The starting design was an 85-residue helical minibinder modelled against a DinB-like domain-containing protein from Bacillaceae. All structures and binding effects described here were computed, not measured.

Target sequence: MALSHLQEIRSELFDTIEGLSDQQLNEIPAFGGWSIAQVLFHVHQVEMYFITLAQQALEGASEAVKDIDLSKVPDRTVKAKSPIDPPTEPKSREELVSRLNHSRGKVIAFLNGTDPAVLSEKSAKHPVFGRLNLKQTIEFIGGHEKRHIGQIEEIRKNLIAI

Starting binder sequence: QDDDDDDDELNFQVFYFMFADIAEIALALVRDSGGPEELEDFEEFLRNIFEVARRFKSPEDLVRYLQEAQDEMERFLEDWILKKR

Computed backbone of the complex, before any changes:
């Protein structure tokens, strides 16, 4: 389930940018906020961060923790404007796709190489939820990506340049 | 090798971007689980953090501030997430 679900989410992410030029990916929308490229790079960075924490948790001692409710992670009905601008350097589709494939590849390798029982027995610290077991650390990666798919769809609807 | 010197900056950038996500996720949890007074208090807490964060010029000082703000947010949410389960 988790692996096939992650692949469905990634396929959905790539569908949202189908047909967009590099210029469109890097355009700041008229209502302000992030470009699609900045969102994609952010998705990649968060995926790298949490997969690194999960890999490190395999190497050390950590406690088993109970599951918590992650149902709000993909929910973007409430928004907060970031006080910090994301990196503004333009990035090509090719670079963004390559980075996203790289970070997803690490998640896939982690899931394929780790006993499911260990995913429940070890944990990593999440900045909002406290300690999450590694199963839910991976679930957060997927839910976070799903959250940003909705953001990209909003941005795409407001692009003016072709 | 030169990329090794960028490890601290990568964590810095991820932390910045995650803080906005974290704030939005937390706000949704408070909205759906709390009353209107708690939502208003949490919205004001976030507004103050973001206003203070915009004043920093030093990346290091901003990271230190946001780490403290994250600690406060975790304590706020602990009563919500951990005790209400």
């Amino acid at each position: 389930m988790a692996l096939s679900h992650l692949q469905e989410i990634r396929s959905e992410l790539f569908d949202t940018i189908e047909g967009l030029s590099d210029q469109q990916l890097n355009e700041i929308p008229a209502f302000g906020g992030w470009s699609i490229a900045q969102v994609l790079f952010h998705v990649h960075q968060v995926e790298m961060y949490f997969i690194t924490l999960a890999q490190q948790a395999l190497e050390g001692a950590s406690e088993a923790v109970k599951d918590i409710d992650l149902s709000k992670v993909p929910d973007r009905t409430v928004k907060a404007k970031s006080p910090i601008d994301p990196p503004t350097e333009p990035k090509s589709r090719e670079e963004l796709v390559s980075r996203l494939n790289h970070s997803r590849g690490k998640v896939i390798a982690f899931l394929n190489g780790t006993d499911p029982a260990v995913l429940s027995e070890k944990s990593a610290k999440h900045p909002v939820f406290g300690r999450l077991n590694l199963k839910q650390t991976i679930e957060f990666i997927g839910g976070h990506e799903k959250r940003h798919i909705g953001q990209i769809e909003e941005i795409r609807k407001n692009l003016i340049a072709i | 090798q030169d990329d090794d010197d960028d490890d601290d900056e990568l964590n810095f950038q991820v932390f910045y971007f995650m803080f906005a996500d974290i704030a939005e996720i937390a706000l949704a949890l408070v909205r759906d689980s709390g009353g209107p007074e708690e939502l208003e208090d949490f919205e004001e807490f976030l507004r103050n953090i973001f206003e203070v964060a915009r004043r920093f010029k030093s990346p290091e000082d901003l990271v230190r501030y946001l780490q403290e703000a994250q600690d406060e947010m975790e304590r706020f949410l602990e009563d919500w997430i951990l005790k209400k389960r």

The binder's second helix formed most of the interface. Its Phe17, Met18 and Ile25 lay against largely hydrophobic target surfaces, while its Asp21 hydrogen-bonded to target His42, His144 and His148. Further along, binder Glu24, Arg31 and Asp32 formed salt bridges. The third and fourth helices reached the target loops around Pro83 and Pro127. Each candidate was compared with the baseline, the best design up to that point.

## Candidate 1: D6R

D6R ranked level with the starting design and was not kept. Neither side chain at this first-helix position held a target contact, which probably explains why reversing the charge mattered little.

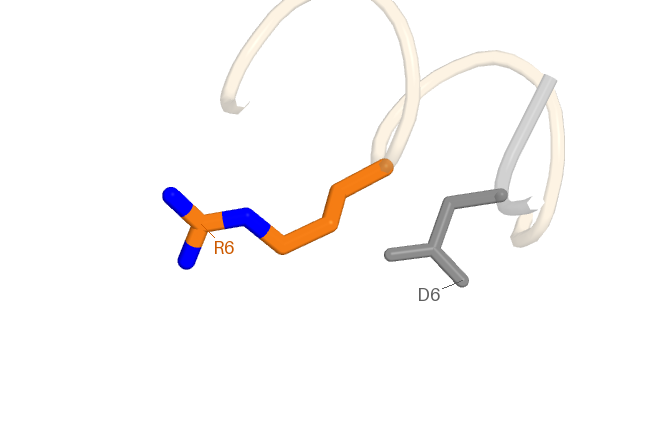
D6R, with the old binder overlaid on the new pose, the old side chain gray and the new one orange; target residues, blue in close-ups, are too distant to appear. The close-ups each come from a single predicted structure, whose polar contacts are dashed; the text counts only contacts that most of the models share.

## Candidate 2: L29F/L66M

L29F/L66M left predicted binding essentially unchanged, and the baseline stood. Phe29 retained the contact with target Lys72 and also reached Asp69, without evident benefit. Binder position 66 stayed off the interface.

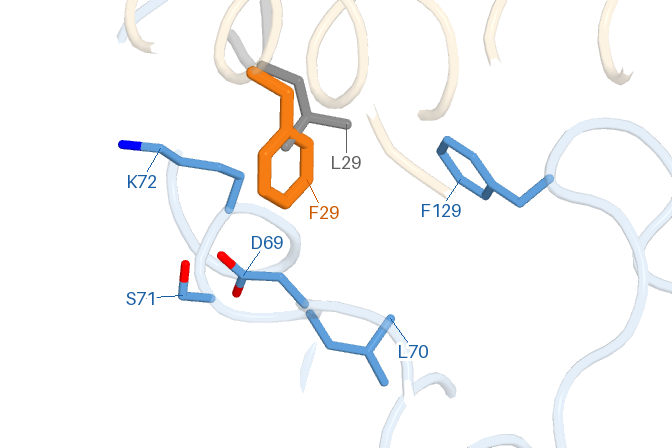
L29F beside target Asp69, Lys72 and Phe129.

## Candidate 3: V14L

V14L was expected neither to help nor to hurt and was set aside. Valine had touched target Gln45 and Tyr49, whereas the longer leucine retained only Gln45.

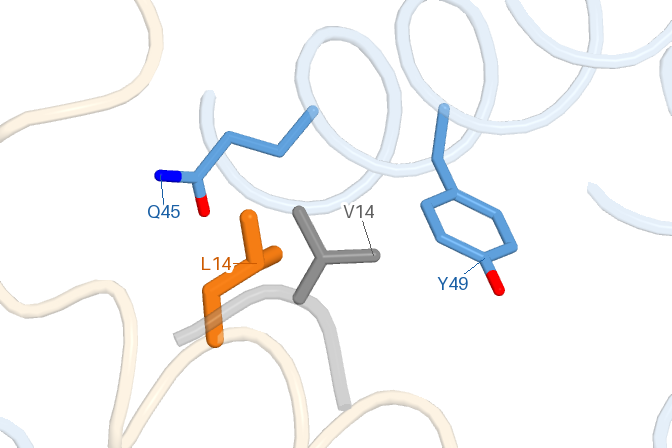
V14L with target Gln45 and Tyr49.

## Candidate 4: Q13F/I22S

Q13F/I22S was predicted to bind better and became the baseline. Phe13 traded a hydrogen bond to target Gln45 for contact with Pro87, whose ring suits an aromatic partner. Ser22 lay against target Val128 and Phe129, where isoleucine had met Pro127 and Val128, and binder Phe19 now also reached Val128. The smaller serine may have let this loop settle against the helix, but neither replacement was tested alone.

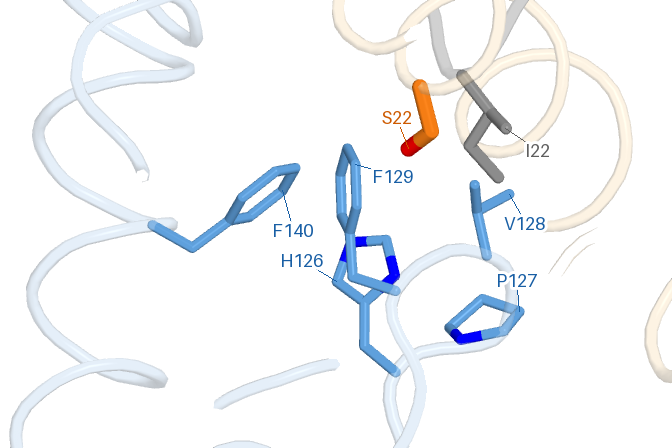
I22S beside target His126 through Phe129, and Phe140.

## Candidate 5: A20I/L77Y

A20I/L77Y was equivalent to the baseline by the score and was not adopted. Ile20 only grazed target Ala80. On the fourth helix, Tyr77 kept leucine's contact with target Phe129 but lost Val128, so the added bulk brought little new packing.

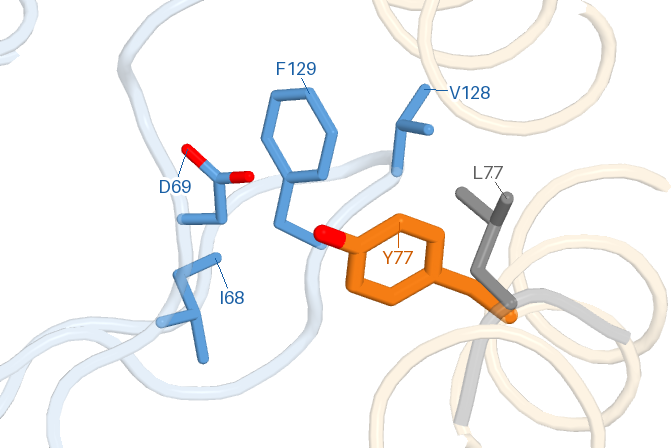
L77Y among target Ile68, Asp69, Val128 and Phe129.

## Candidate 6: S22I/E24Q

S22I/E24Q was expected to reduce affinity sharply and was rejected. Gln24 still hydrogen-bonded to the backbone of target Ala80, but the salt bridge to Arg147 became a hydrogen bond from a neutral amide. Ile22 resumed its original contacts with target Pro127 and Val128. The lost charge pair and the restored bulk could both have contributed.

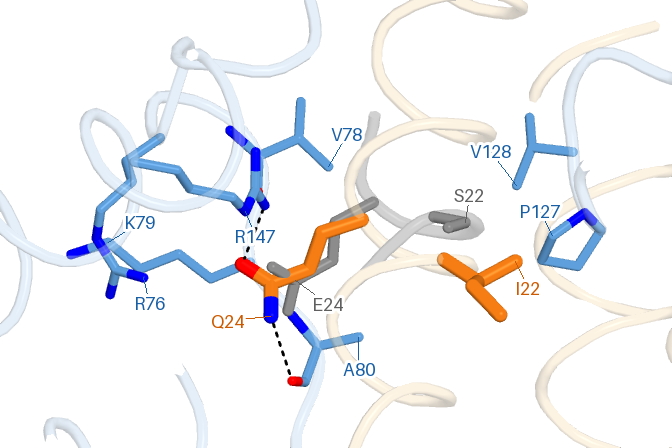
S22I/E24Q with target Arg76, Ala80, Pro127, Val128 and Arg147.

## Candidate 7: D3H/Y16I

D3H/Y16I ranked better, and both replacements were carried forward. Ile16 gave up tyrosine's hydrogen bond and packing with target Ser82 but stayed against Pro83 and Ile84, while binder Phe17 and Ala20 picked up the Ser82 contact. A compact aliphatic group may fit this loop more snugly. Asp3 had only brushed target His102 and His3 made no lasting contact, so position 16 was the likelier, though unproven, cause.

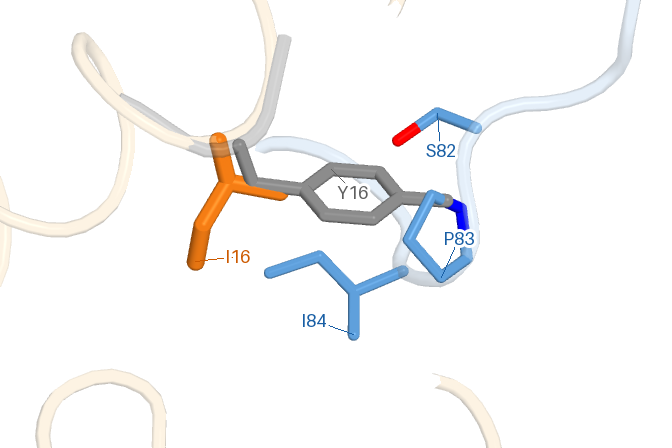
Y16I against target Ser82, Pro83 and Ile84.

## Candidate 8: A28K

A28K was predicted to bind far worse and was discarded. Alanine had rested against target Lys72, whereas lysine only skimmed Asp75, Thr77 and Val78. Binder Leu27 also lost its contact with target Val78. A long, positive side chain probably fitted poorly so near target Lys72 and binder Arg31.

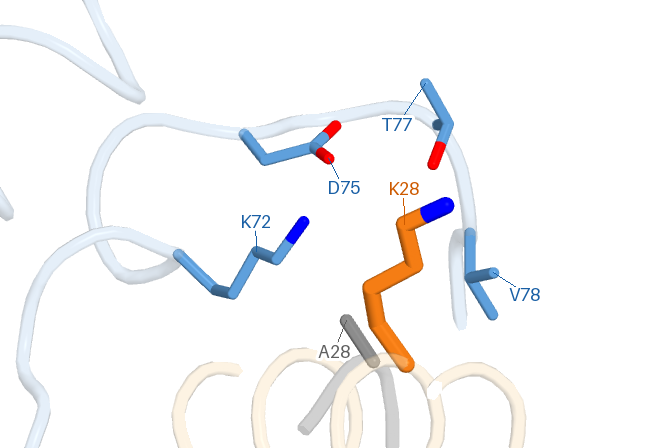
A28K near target Lys72, Asp75, Thr77 and Val78.

## Candidate 9: F15Y/A26D

F15Y/A26D was far inferior by the score and was dropped. The binder could not be placed reliably, so its new contacts were unknown. Phe15 had lain against target Tyr49 and Pro127, and Ala26 at the edge of target Val128 and Phe129. Adding a hydroxyl or a charge in these nonpolar surroundings may have been costly.

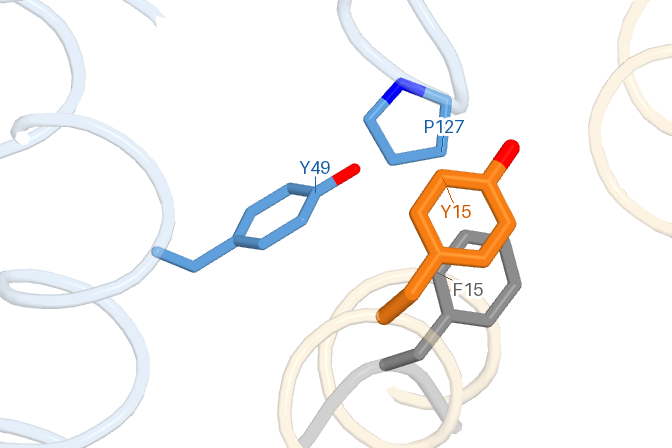
F15Y with target Tyr49 and Pro127.

## Candidate 10: E9R

E9R ranked far worse, leaving the baseline in place. Glu9, on the first helix, had no stable target partner. Arginine reached target Met48 and hydrogen-bonded to Thr52, but also approached the positive Lys106. Binder Phe13, Arg54 and Leu62 lost contacts along the target loop from Lys81 to Pro87, suggesting that repulsion or a shifted pose outweighed the additions.

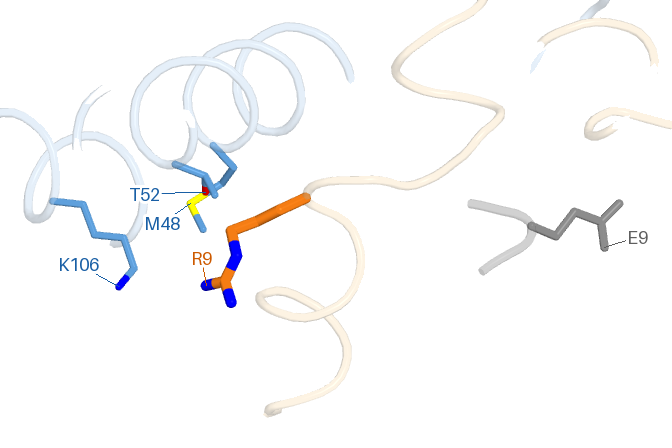
E9R near target Met48, Thr52 and Lys106, with the old binder overlaid on the new pose.

## Candidate 11: F15D/L82G

F15D/L82G was expected to hurt binding and was not retained. Asp15 lost target Pro127 and scarcely reached Tyr49, while Gly82 gave up leucine's contact with target Ile68. Both replacements removed hydrophobic packing, and either could account for the decline.

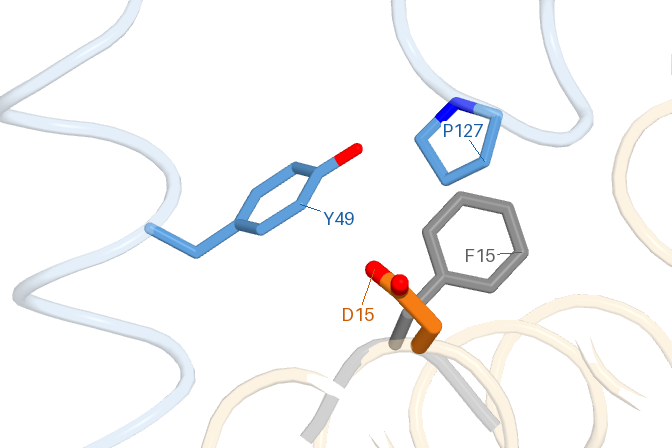
F15D with target Tyr49 and Pro127.

## Candidate 12: F13W/D21T

F13W/D21T was predicted to bind worse, so the baseline stood. Thr21 lost aspartate's hydrogen bonds to target His42, His144 and His148, a cluster that probably favors a carboxylate over a neutral, branched side chain. Trp13 kept target Pro87 but lost Ile84, and may have shared the blame.

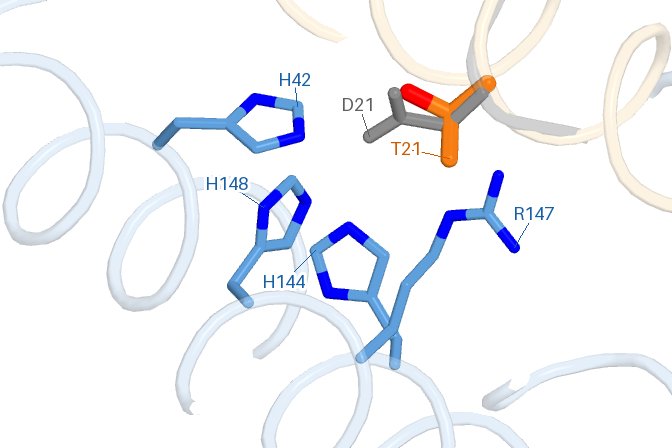
D21T facing target His42, His144, Arg147 and His148.

## Candidate 13: L10D

L10D was expected to enhance affinity and became the baseline. In the loop before the second helix, leucine had lightly touched target Gln45 and Pro87, and aspartate merely brushed Gln45. The contacts did not explain the gain, although a polar residue may suit a position with so little packing.

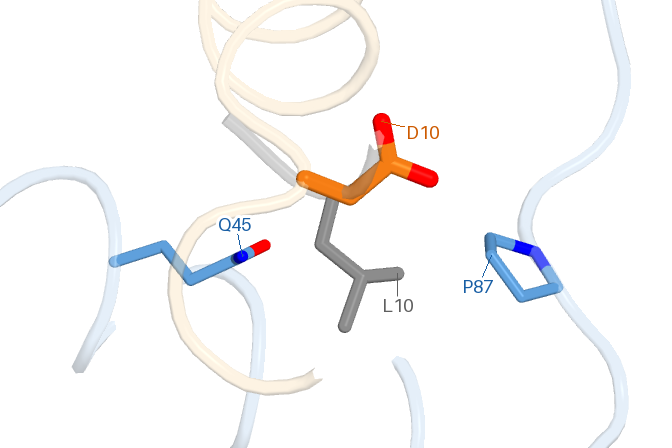
L10D near target Gln45 and Pro87.

## Candidate 14: A28K/R54K

A28K/R54K ranked far worse and was rejected. No dependable pose emerged. In the baseline, Ala28 met target Lys72, while Arg54 lay against target Pro83 and hydrogen-bonded to the Lys81 backbone. A28K had already been strongly unfavorable alone and may have sufficed here, leaving the effect of R54K unresolved.

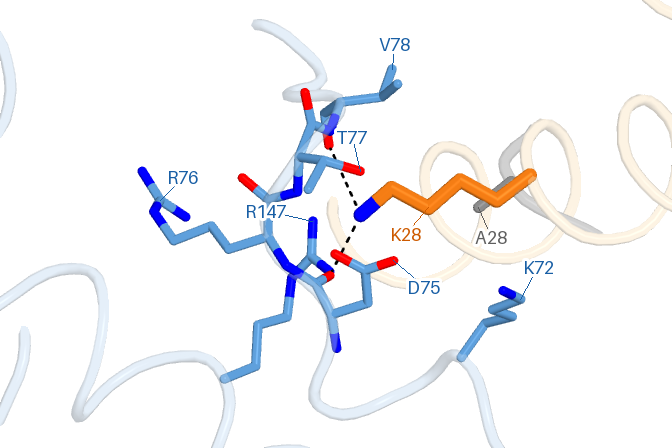
A28K among target Lys72, Asp75 through Val78, and Arg147.

## Candidate 15: E74S

E74S was predicted to bind about equally well and was not adopted. Serine lost the salt bridge to target Lys125 and only skirted Val128, Phe129 and Gly130. This fourth-helix charge pair therefore appeared dispensable.

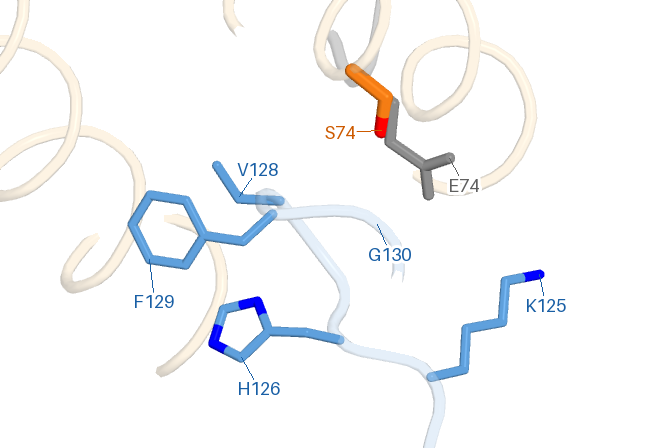
E74S beside target Lys125, Val128, Phe129 and Gly130.

## Candidate 16: F12A/A20I

F12A/A20I ranked alongside the baseline, which was retained. Position 12 held no target contact in either form. Ile20 added target Pro83 to alanine's Ser82 contact, but binder Ile16 and Phe17 lost contacts on the same loop, possibly cancelling any benefit.

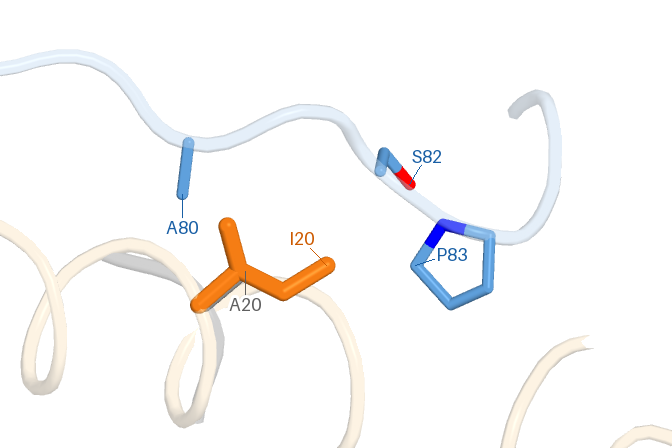
A20I with target Ala80, Ser82 and Pro83.

## Candidate 17: V14L/I16M

V14L/I16M was expected to reduce affinity greatly and was discarded. Leu14 added target Tyr49 to valine's contacts with Gln45 and Val46, and Met16 kept target Pro83 and Ile84, so the local contacts offered no explanation. Elsewhere, binder Phe15 lost target Pro127, and binder Ser22 lost its hydrogen bond to target His126. V14L had been neutral in the starting design, which tentatively implicated methionine or the combination.

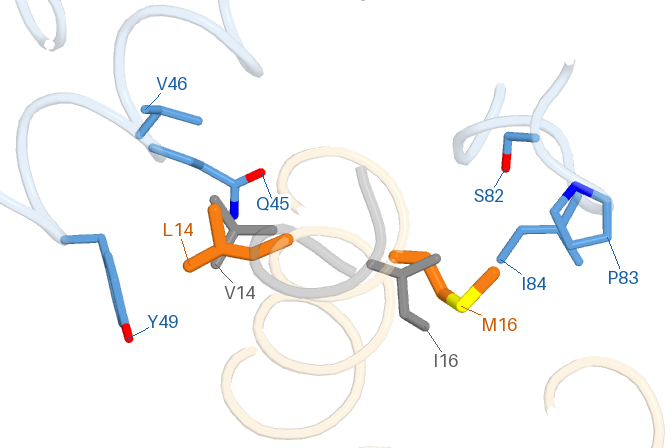
V14L/I16M with target Gln45, Val46, Tyr49, Pro83 and Ile84.

## The final design and the target's preferences

The best design was candidate 13, carrying D3H/L10D/Q13F/Y16I/I22S. It ranked far better than the start, and its interface was predicted with confidence.

Final binder sequence: QDHDDDDDEDNFFVFIFMFADSAEIALALVRDSGGPEELEDFEEFLRNIFEVARRFKSPEDLVRYLQEAQDEMERFLEDWILKKR

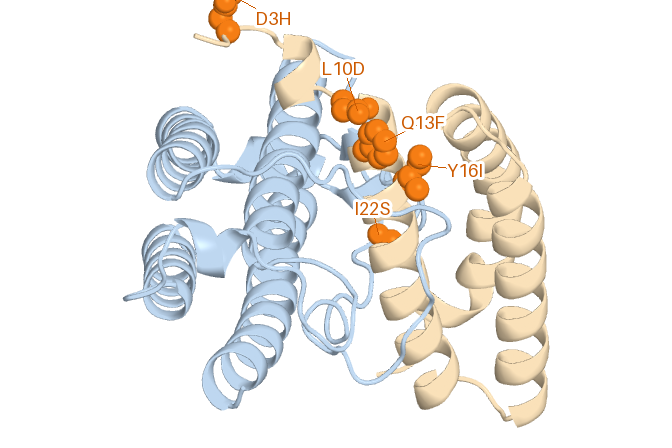
The final complex, with the target pale blue, the binder pale orange and side chains that differ from the start as orange spheres.

The predictions favored a second helix that combined hydrophobic packing with well-placed polar groups. Binder Phe13, Ile16 and Phe17 covered the target loop from Ser82 to Pro87, binder Phe15 and Met18 met target Tyr49 and Pro127, and binder Ile25 reached target Phe129 and Phe140. Carboxylates appeared preferable at binder position 21, facing the target histidines, and at 24, facing target Arg147. Small side chains were favored at binder positions 22 and 28, and aspartate over leucine at 10. Of these preferences, only those at 10 and 28 rested on single replacements, and positions 17, 18 and 25 were never varied.

The predictions argued against lysine at binder position 28 and arginine at 9, both near target lysines. Paired replacements also cautioned against added polarity at 15 or 26, neutral residues at 21 or 24, glycine at 82, and leucine at 14 together with methionine at 16. Larger side chains at 20, 29 and 77 brought no predicted advantage in the combinations tried.